# Changing a minibinder against a DUF1344 protein

The target is a DUF1344 domain-containing protein from Hyphomicrobiales.

Target sequence: MKRLILSVLASLTMAAGAQAATLINKGEAAVTVVVTEDGQKNEVTAGAAETVQFCVAGCFVTLPNGERQALTGTETVEISGDSVLIR

Starting binder: HSIQERINELVDEFVEIHDEFSEYVKENADRVTDEDAAVRLFREAVQEVVAEMGFPEEAHEEVRRQMRAAIIIFRRRFRRIQEAHAAEEAAAAQ

However plausible they look, all structures and binding outcomes here are computed, not measured.

## V11L, Q66L, R77M and R80F

Q: The binder's Val11 rests against target Arg68 and Gln69, and its Gln66 hydrogen-bonds to target Gln69 and the Ala70 backbone. Its Arg77 grazes target Asp38, with which Arg80 forms a salt bridge. How would binding shift with these changes?

A: It would likely weaken sharply, so the starting design remains the current lead. The binder repositions, and Leu11 reaches target Phe60, but the salt bridge and position 66's hydrogen bonds vanish. Those polar losses may outweigh the added hydrophobic contact.

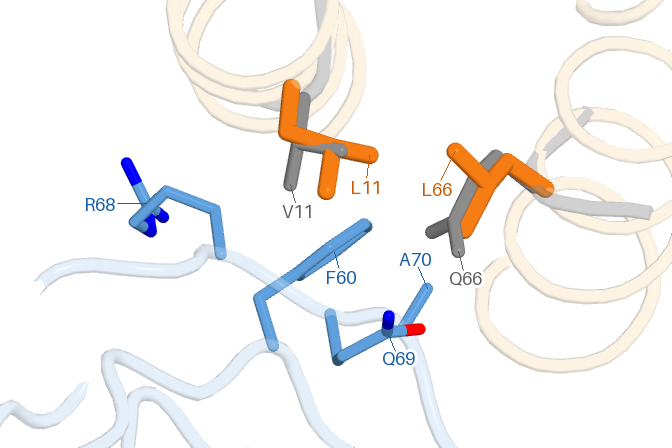
V11L and Q66L by target Phe60, Arg68, Gln69 and Ala70, with old side chains gray, new ones orange and target residues blue. Dashes in these pictures mark polar contacts in a single prediction; some don't hold up in repeat predictions, and the text doesn't count them.

## V11D, E62N, A69M and A70P

Q: Besides Val11, this variant replaces binder Glu62, which skims target Gln69, and binder Ala69 and Ala70, which meet target Ala70 and Phe60 respectively. Is it predicted to bind worse than the current lead?

A: Yes, far worse, and no reliable bound structure emerges. Proline may disrupt helix 3, though any of the changes could contribute.

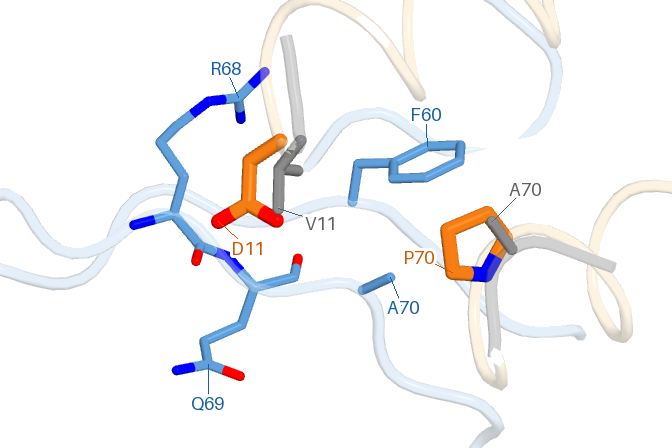
V11D and A70P near target Phe60, Arg68, Gln69 and Ala70.

## R65Q, I72Y, R76S and R77F

Q: Binder Arg65 and Arg77 only brush the target. Binder Ile72 lies against target Thr72, and Arg76 hydrogen-bonds to the backbone of target Ala57 and Thr72. Is this a worse binder afterward?

A: No, it is expected to bind about the same, and the lead stays. Tyr72 still meets target Thr72, while Ser76 gives up the hydrogen bonds, suggesting that they are dispensable in this combination.

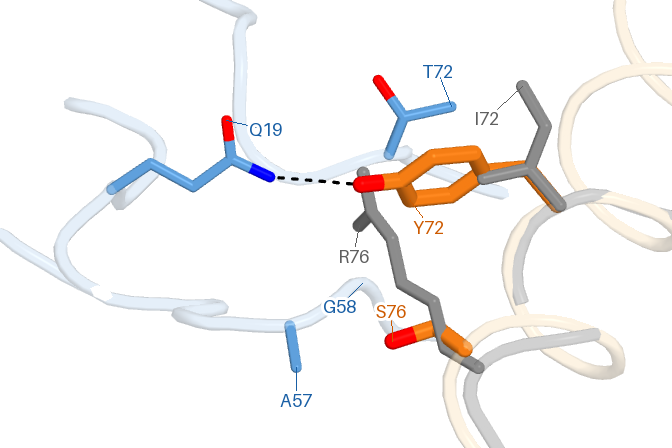
R76S and I72Y with target Ala57, Gly58 and Thr72.

## V11H, V15Y, I72Q and R76T

Q: Binder Val15 touches target Phe60, Val11 lies along target Arg68 and Gln69, and Ile72 and Arg76 meet target Thr72. Does this variant lose affinity?

A: Yes, a large predicted loss. His11 bonds to the target's Gln69 backbone and Tyr15 reaches target Thr36, but Thr76 lacks arginine's hydrogen bonds. Larger rings around target Phe60 may explain why the binder moves, although no change is isolated.

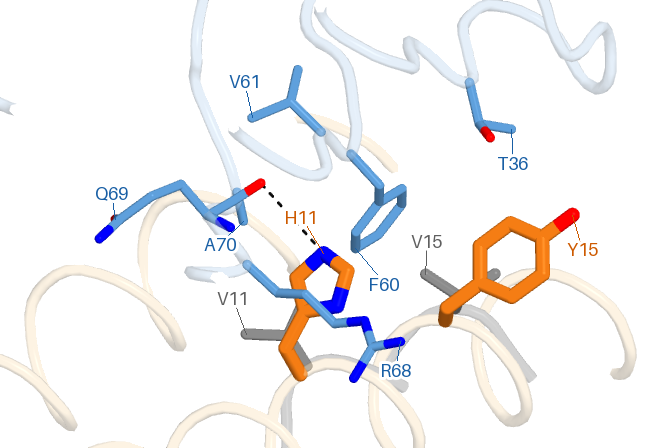
V11H and V15Y among target Thr36, Phe60, Arg68 and Gln69.

## L41N

Q: Binder Leu41, in helix 2, makes no lasting contact with the target. How does L41N look for binding?

A: Promising: predicted binding improves, and this variant becomes the current lead. The binder settles differently, yet Asn41 also stays clear of the target. The contacts do not explain the gain.

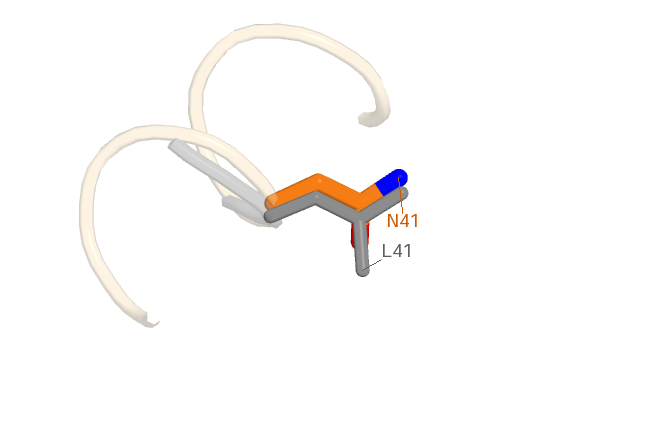
L41N, with no target residue near enough to show.

## V15I

Q: Binder Val15 sits against target Phe60. How would binding shift with V15I?

A: It would probably not shift, so valine stays. Ile15 keeps the contact, and binder Asp12 nestles against target Arg68. The aromatic ring apparently accepts either branched hydrophobic neighbour.

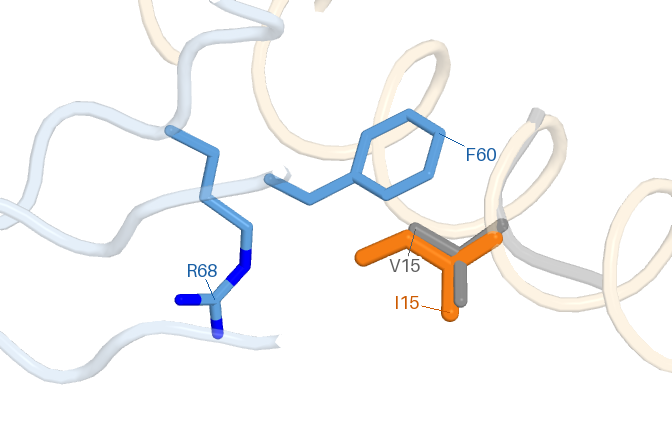
V15I beside target Phe60 and Arg68.

## N8D

Q: Binder Asn8 hydrogen-bonds to the backbone of target Gly66 and Arg68 and touches Glu67. Is the N8D variant worse at binding?

A: Yes, it is predicted to be much worse. Asp8 keeps the bond to Arg68 but loses the one to Gly66. Unlike an amide, a carboxylate cannot donate a hydrogen bond, and its charge may also be unwelcome beside target Glu67.

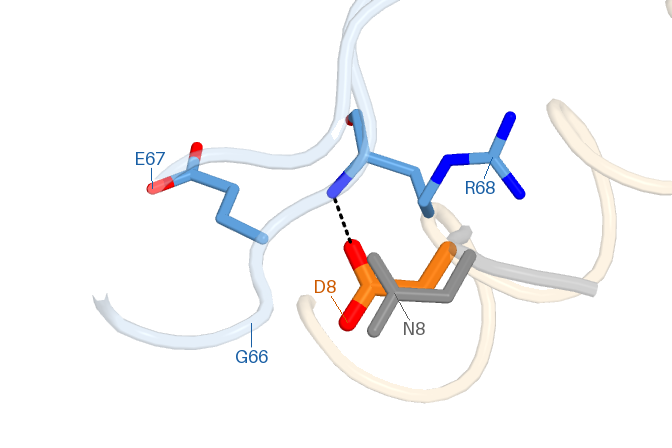
N8D with target Gly66, Glu67 and Arg68.

## Q66Y

Q: Binder Gln66 bonds to target Gln69 and the Ala70 backbone. Is this a worse binder after Q66Y?

A: Yes, it is modelled to bind far worse. Tyr66 still bonds to Gln69, but trades the Ala70 backbone for that of Arg68, and binder Ile73 slips off target Ala70. The ring probably cannot reproduce the amide's geometry.

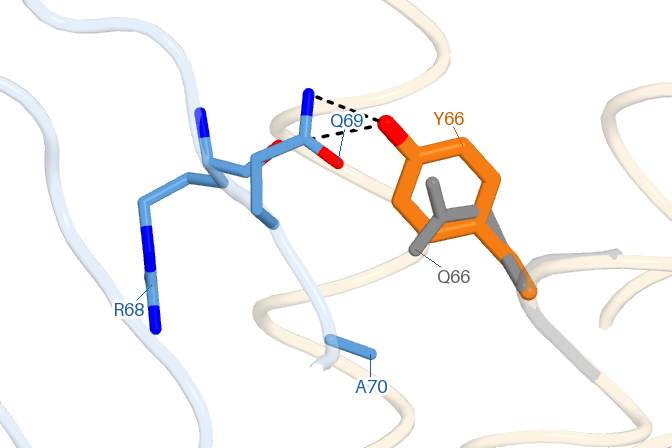
Q66Y with target Arg68, Gln69 and Ala70.

## R77H

Q: Binder Arg77 only grazes target Asp38. Does the R77H variant lose affinity?

A: No, predicted affinity is preserved, and the lead keeps arginine. His77 rests against Asp38 as the binder adjusts, but this closer contact seems to add little.

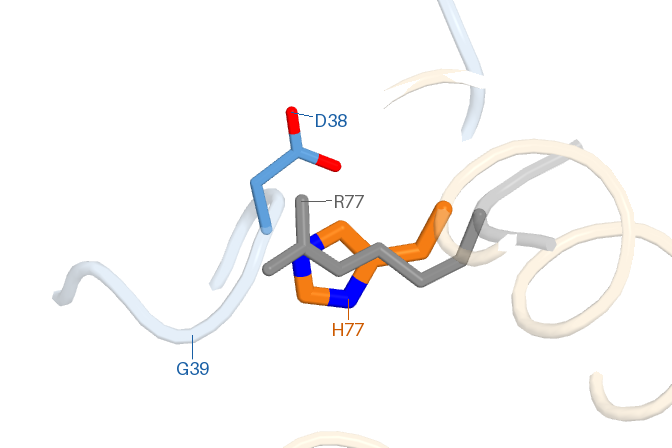
R77H near target Asp38 and Gly39.

## I73T

Q: Binder Ile73 covers target Gly58, Cys59, Phe60 and Ala70. How does I73T look for binding?

A: Poor; predicted binding deteriorates greatly. Thr73 gains a hydrogen bond to the target's Leu71 backbone but loses Cys59 and Ala70. A smaller, polar side chain probably underfills this largely nonpolar patch.

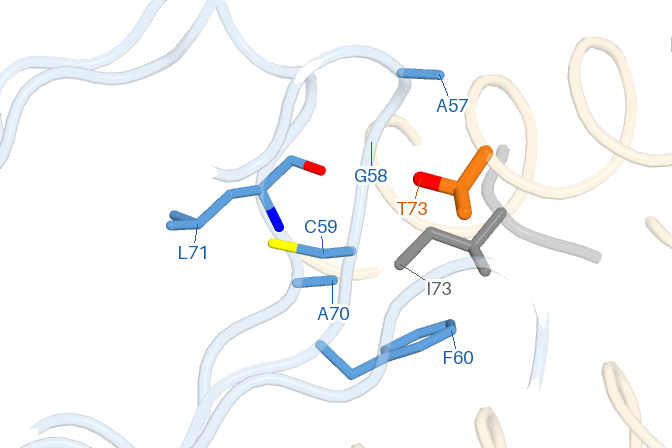
I73T with target Gly58, Cys59, Phe60, Ala70 and Leu71.

## E13A, I72V, I73T and R77E

Q: Binder Glu13 has no regular target partner, Ile72 meets target Thr72, Ile73 covers the patch by target Phe60, and Arg77 skims target Asp38. How would binding shift with these changes?

A: It would likely weaken drastically, and the binder cannot be placed with confidence. I73T is already costly alone, and Glu77 might add repulsion from Asp38.

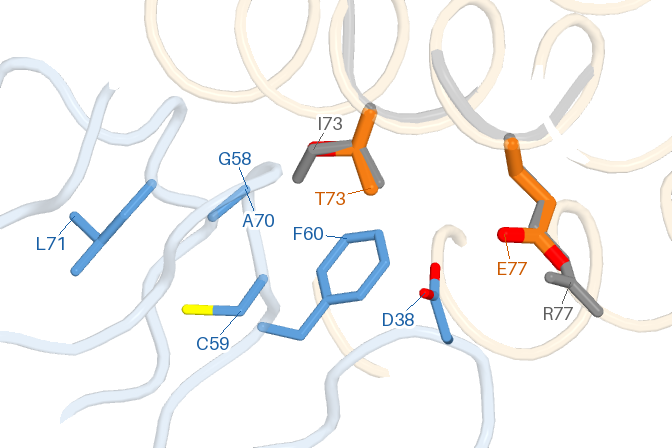
I73T and R77E near target Asp38, Gly58, Cys59 and Phe60.

## A87L

Q: Binder Ala87, late in helix 3, lies away from the interface. Is the A87L variant worse at binding?

A: No, it is predicted to be equivalent and is not kept. Although the binder moves, Leu87 finds no steady target contact, so its extra bulk presumably goes unused.

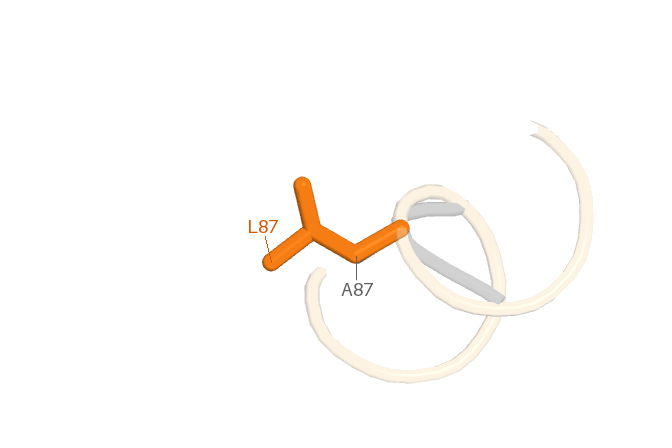
A87L, with no target residue close enough to draw.

## A69Q

Q: Binder Ala69 touches target Ala70. Is this a worse binder after A69Q?

A: No, it should bind about the same by prediction, so alanine stays. The new glutamine reaches target Thr72 and hydrogen-bonds to target Glu75 and the Ala70 backbone. These bonds may only repay the cost of shedding water and immobilizing a flexible side chain.

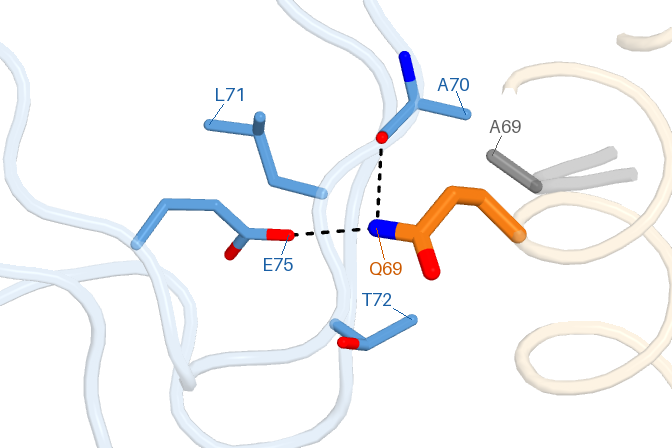
A69Q with target Ala70, Leu71, Thr72 and Glu75.

## Q4M, V11S, I73V and R80V

Q: Binder Gln4 touches target Glu67, Val11 touches target Arg68, Ile73 covers the Phe60 patch, and Arg80 pairs with target Asp38. Does this variant lose affinity?

A: Yes, the predicted loss is severe, with no dependable complex. Shrinking hydrophobic side chains while removing a salt bridge may be too much at once, but the blame cannot be divided.

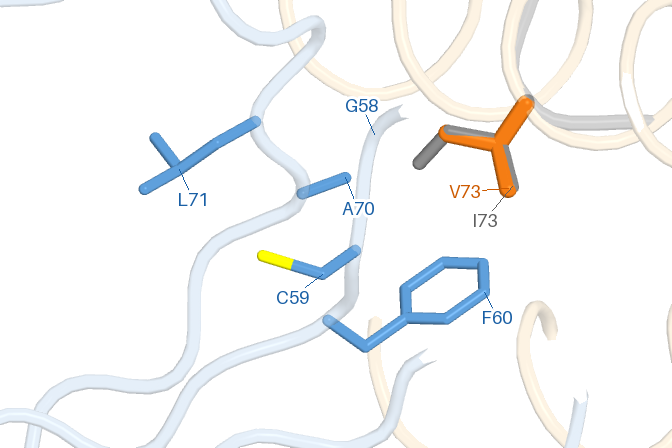
I73V near target Gly58, Cys59, Phe60, Ala70 and Leu71.

## Q4E, F14L, Q66K and A70M

Q: Binder Gln4 meets target Glu67, and Gln66 bonds to target Gln69 and Ala70. Binder Phe14 brushes target Phe60, while binder Ala70 sits against it. How do these changes look for binding?

A: Poor; predicted binding falls steeply, and the bound arrangement is uncertain. Glu4 could repel Glu67, Met70 could crowd Phe60, and lysine lacks glutamine's amide. None is tested separately.

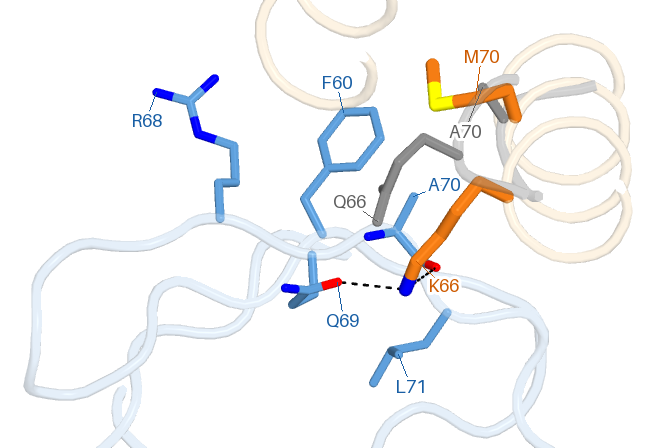
Q66K and A70M near target Phe60, Gln69 and Ala70.

## V11P

Q: In the current lead, binder Val11 lies against target Arg68. How would binding shift with V11P?

A: It would likely weaken greatly, and no trustworthy docking is found. Proline lacks the backbone hydrogen a helix needs, so it probably distorts helix 1 where it meets the target.

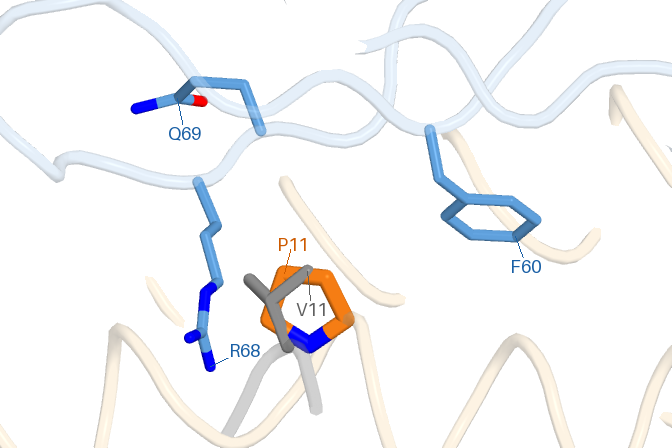
V11P by target Phe60, Arg68 and Gln69.

## Q66N

Q: Binder Gln66 links target Gln69 and the Ala70 backbone through hydrogen bonds. Is the Q66N variant worse at binding?

A: No, it is predicted to be better and becomes the current lead. Asn66 keeps both partners. Binder Val11 and Glu62 now engage target Gln69, and binder Ala69 reaches target Leu71, though Ile73 leaves target Ala70. The shorter amide may let the helices seat more snugly.

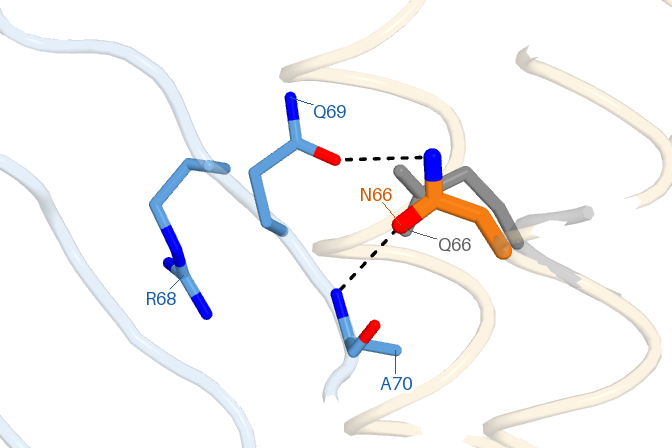
Q66N with target Arg68, Gln69 and Ala70.

## F14I, N66L, A69I and R76A

Q: Binder Phe14 grazes target Phe60, and Ala69 touches target Ala70 and Leu71. Binder Asn66 bonds to target Gln69 and Ala70, and Arg76 to the backbone of target Ala57 and Thr72. Is this a worse binder afterward?

A: Yes, it is expected to bind far worse. Ile14 and Ile69 add contact, but the hydrogen bonds from positions 66 and 76 disappear, and binder His18 leaves target Phe60. Losing the amide is a plausible cause, since every variant without one at position 66 fares badly.

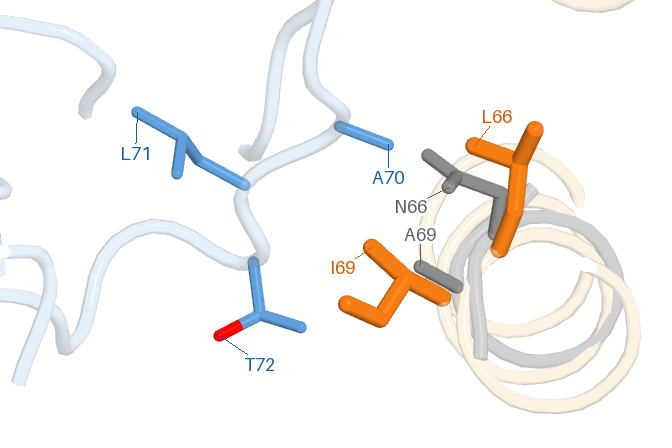
A69I and N66L with target Ala70, Leu71 and Thr72.

## Q4R, H60R, E61R and R76N

Q: Binder Gln4 touches target Glu67, His60 and Glu61 have no steady target contacts, and Arg76 bonds to the backbone of target Ala57 and Thr72. Does this variant lose affinity?

A: No, it gains predicted affinity and becomes the current lead. Arg4 forms a salt bridge with Glu67, Asn76 keeps the Ala57 bond, and binder Ile73 regains target Ala70. Arg60 and Arg61 stay off the target. The new charge pair is an appealing explanation, but no variant isolates it.

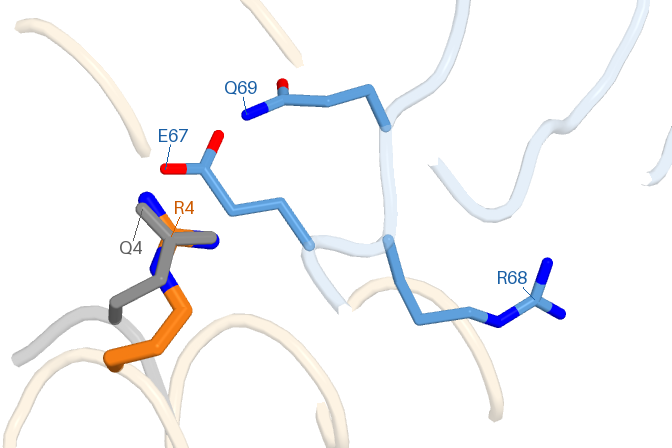
Q4R with target Glu67, Arg68 and Gln69.

## The resulting design

That last variant is the best overall, carrying Q4R, L41N, H60R, E61R, Q66N and R76N. It is predicted to bind far better than the starting design, with a confidently modelled interface.

Final binder: HSIRERINELVDEFVEIHDEFSEYVKENADRVTDEDAAVRNFREAVQEVVAEMGFPEEARREVRRNMRAAIIIFRNRFRRIQEAHAAEEAAAAQ

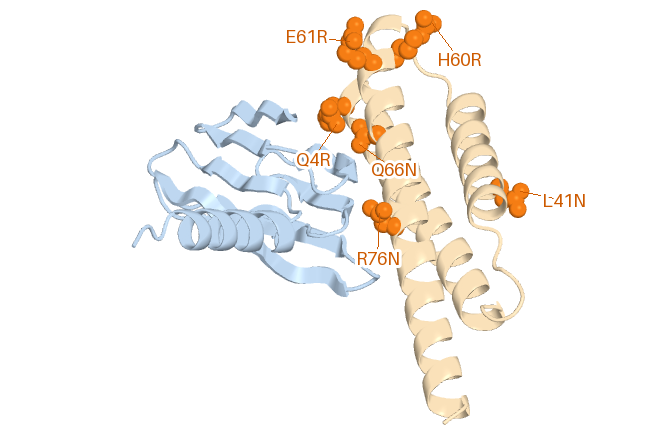
The whole final complex, with the target pale blue, the binder pale orange and the changed side chains as orange spheres.

## What this target wants

The predictions favor compact hydrophobic side chains around target Phe60 and the neighbouring strand. Binder Ile73 is the clearest case, supported by Val11, Ala70 and valine or isoleucine at position 15.

They also favor amides that bond to the target's backbone: binder Asn8 for target Gly66 and Arg68, and binder Asn66 for target Ala70 and the Gln69 side chain.

Complementary charges surround these contacts in the final model. Binder Arg4 pairs with target Glu67, Asp12 with target Arg68, and Arg77 and Arg80 with target Asp38, though none of these pairs is shown to be essential. Binder positions 69, 72, 76, 77 and 87 tolerate some substitution, and the benefit of Asn41 remains unexplained.

The predictions argue against proline in the contacting helices, aspartate at position 8, threonine at 73 and replacing the amide at 66. Extra contacts alone do not reliably improve predicted binding, especially when they displace existing ones.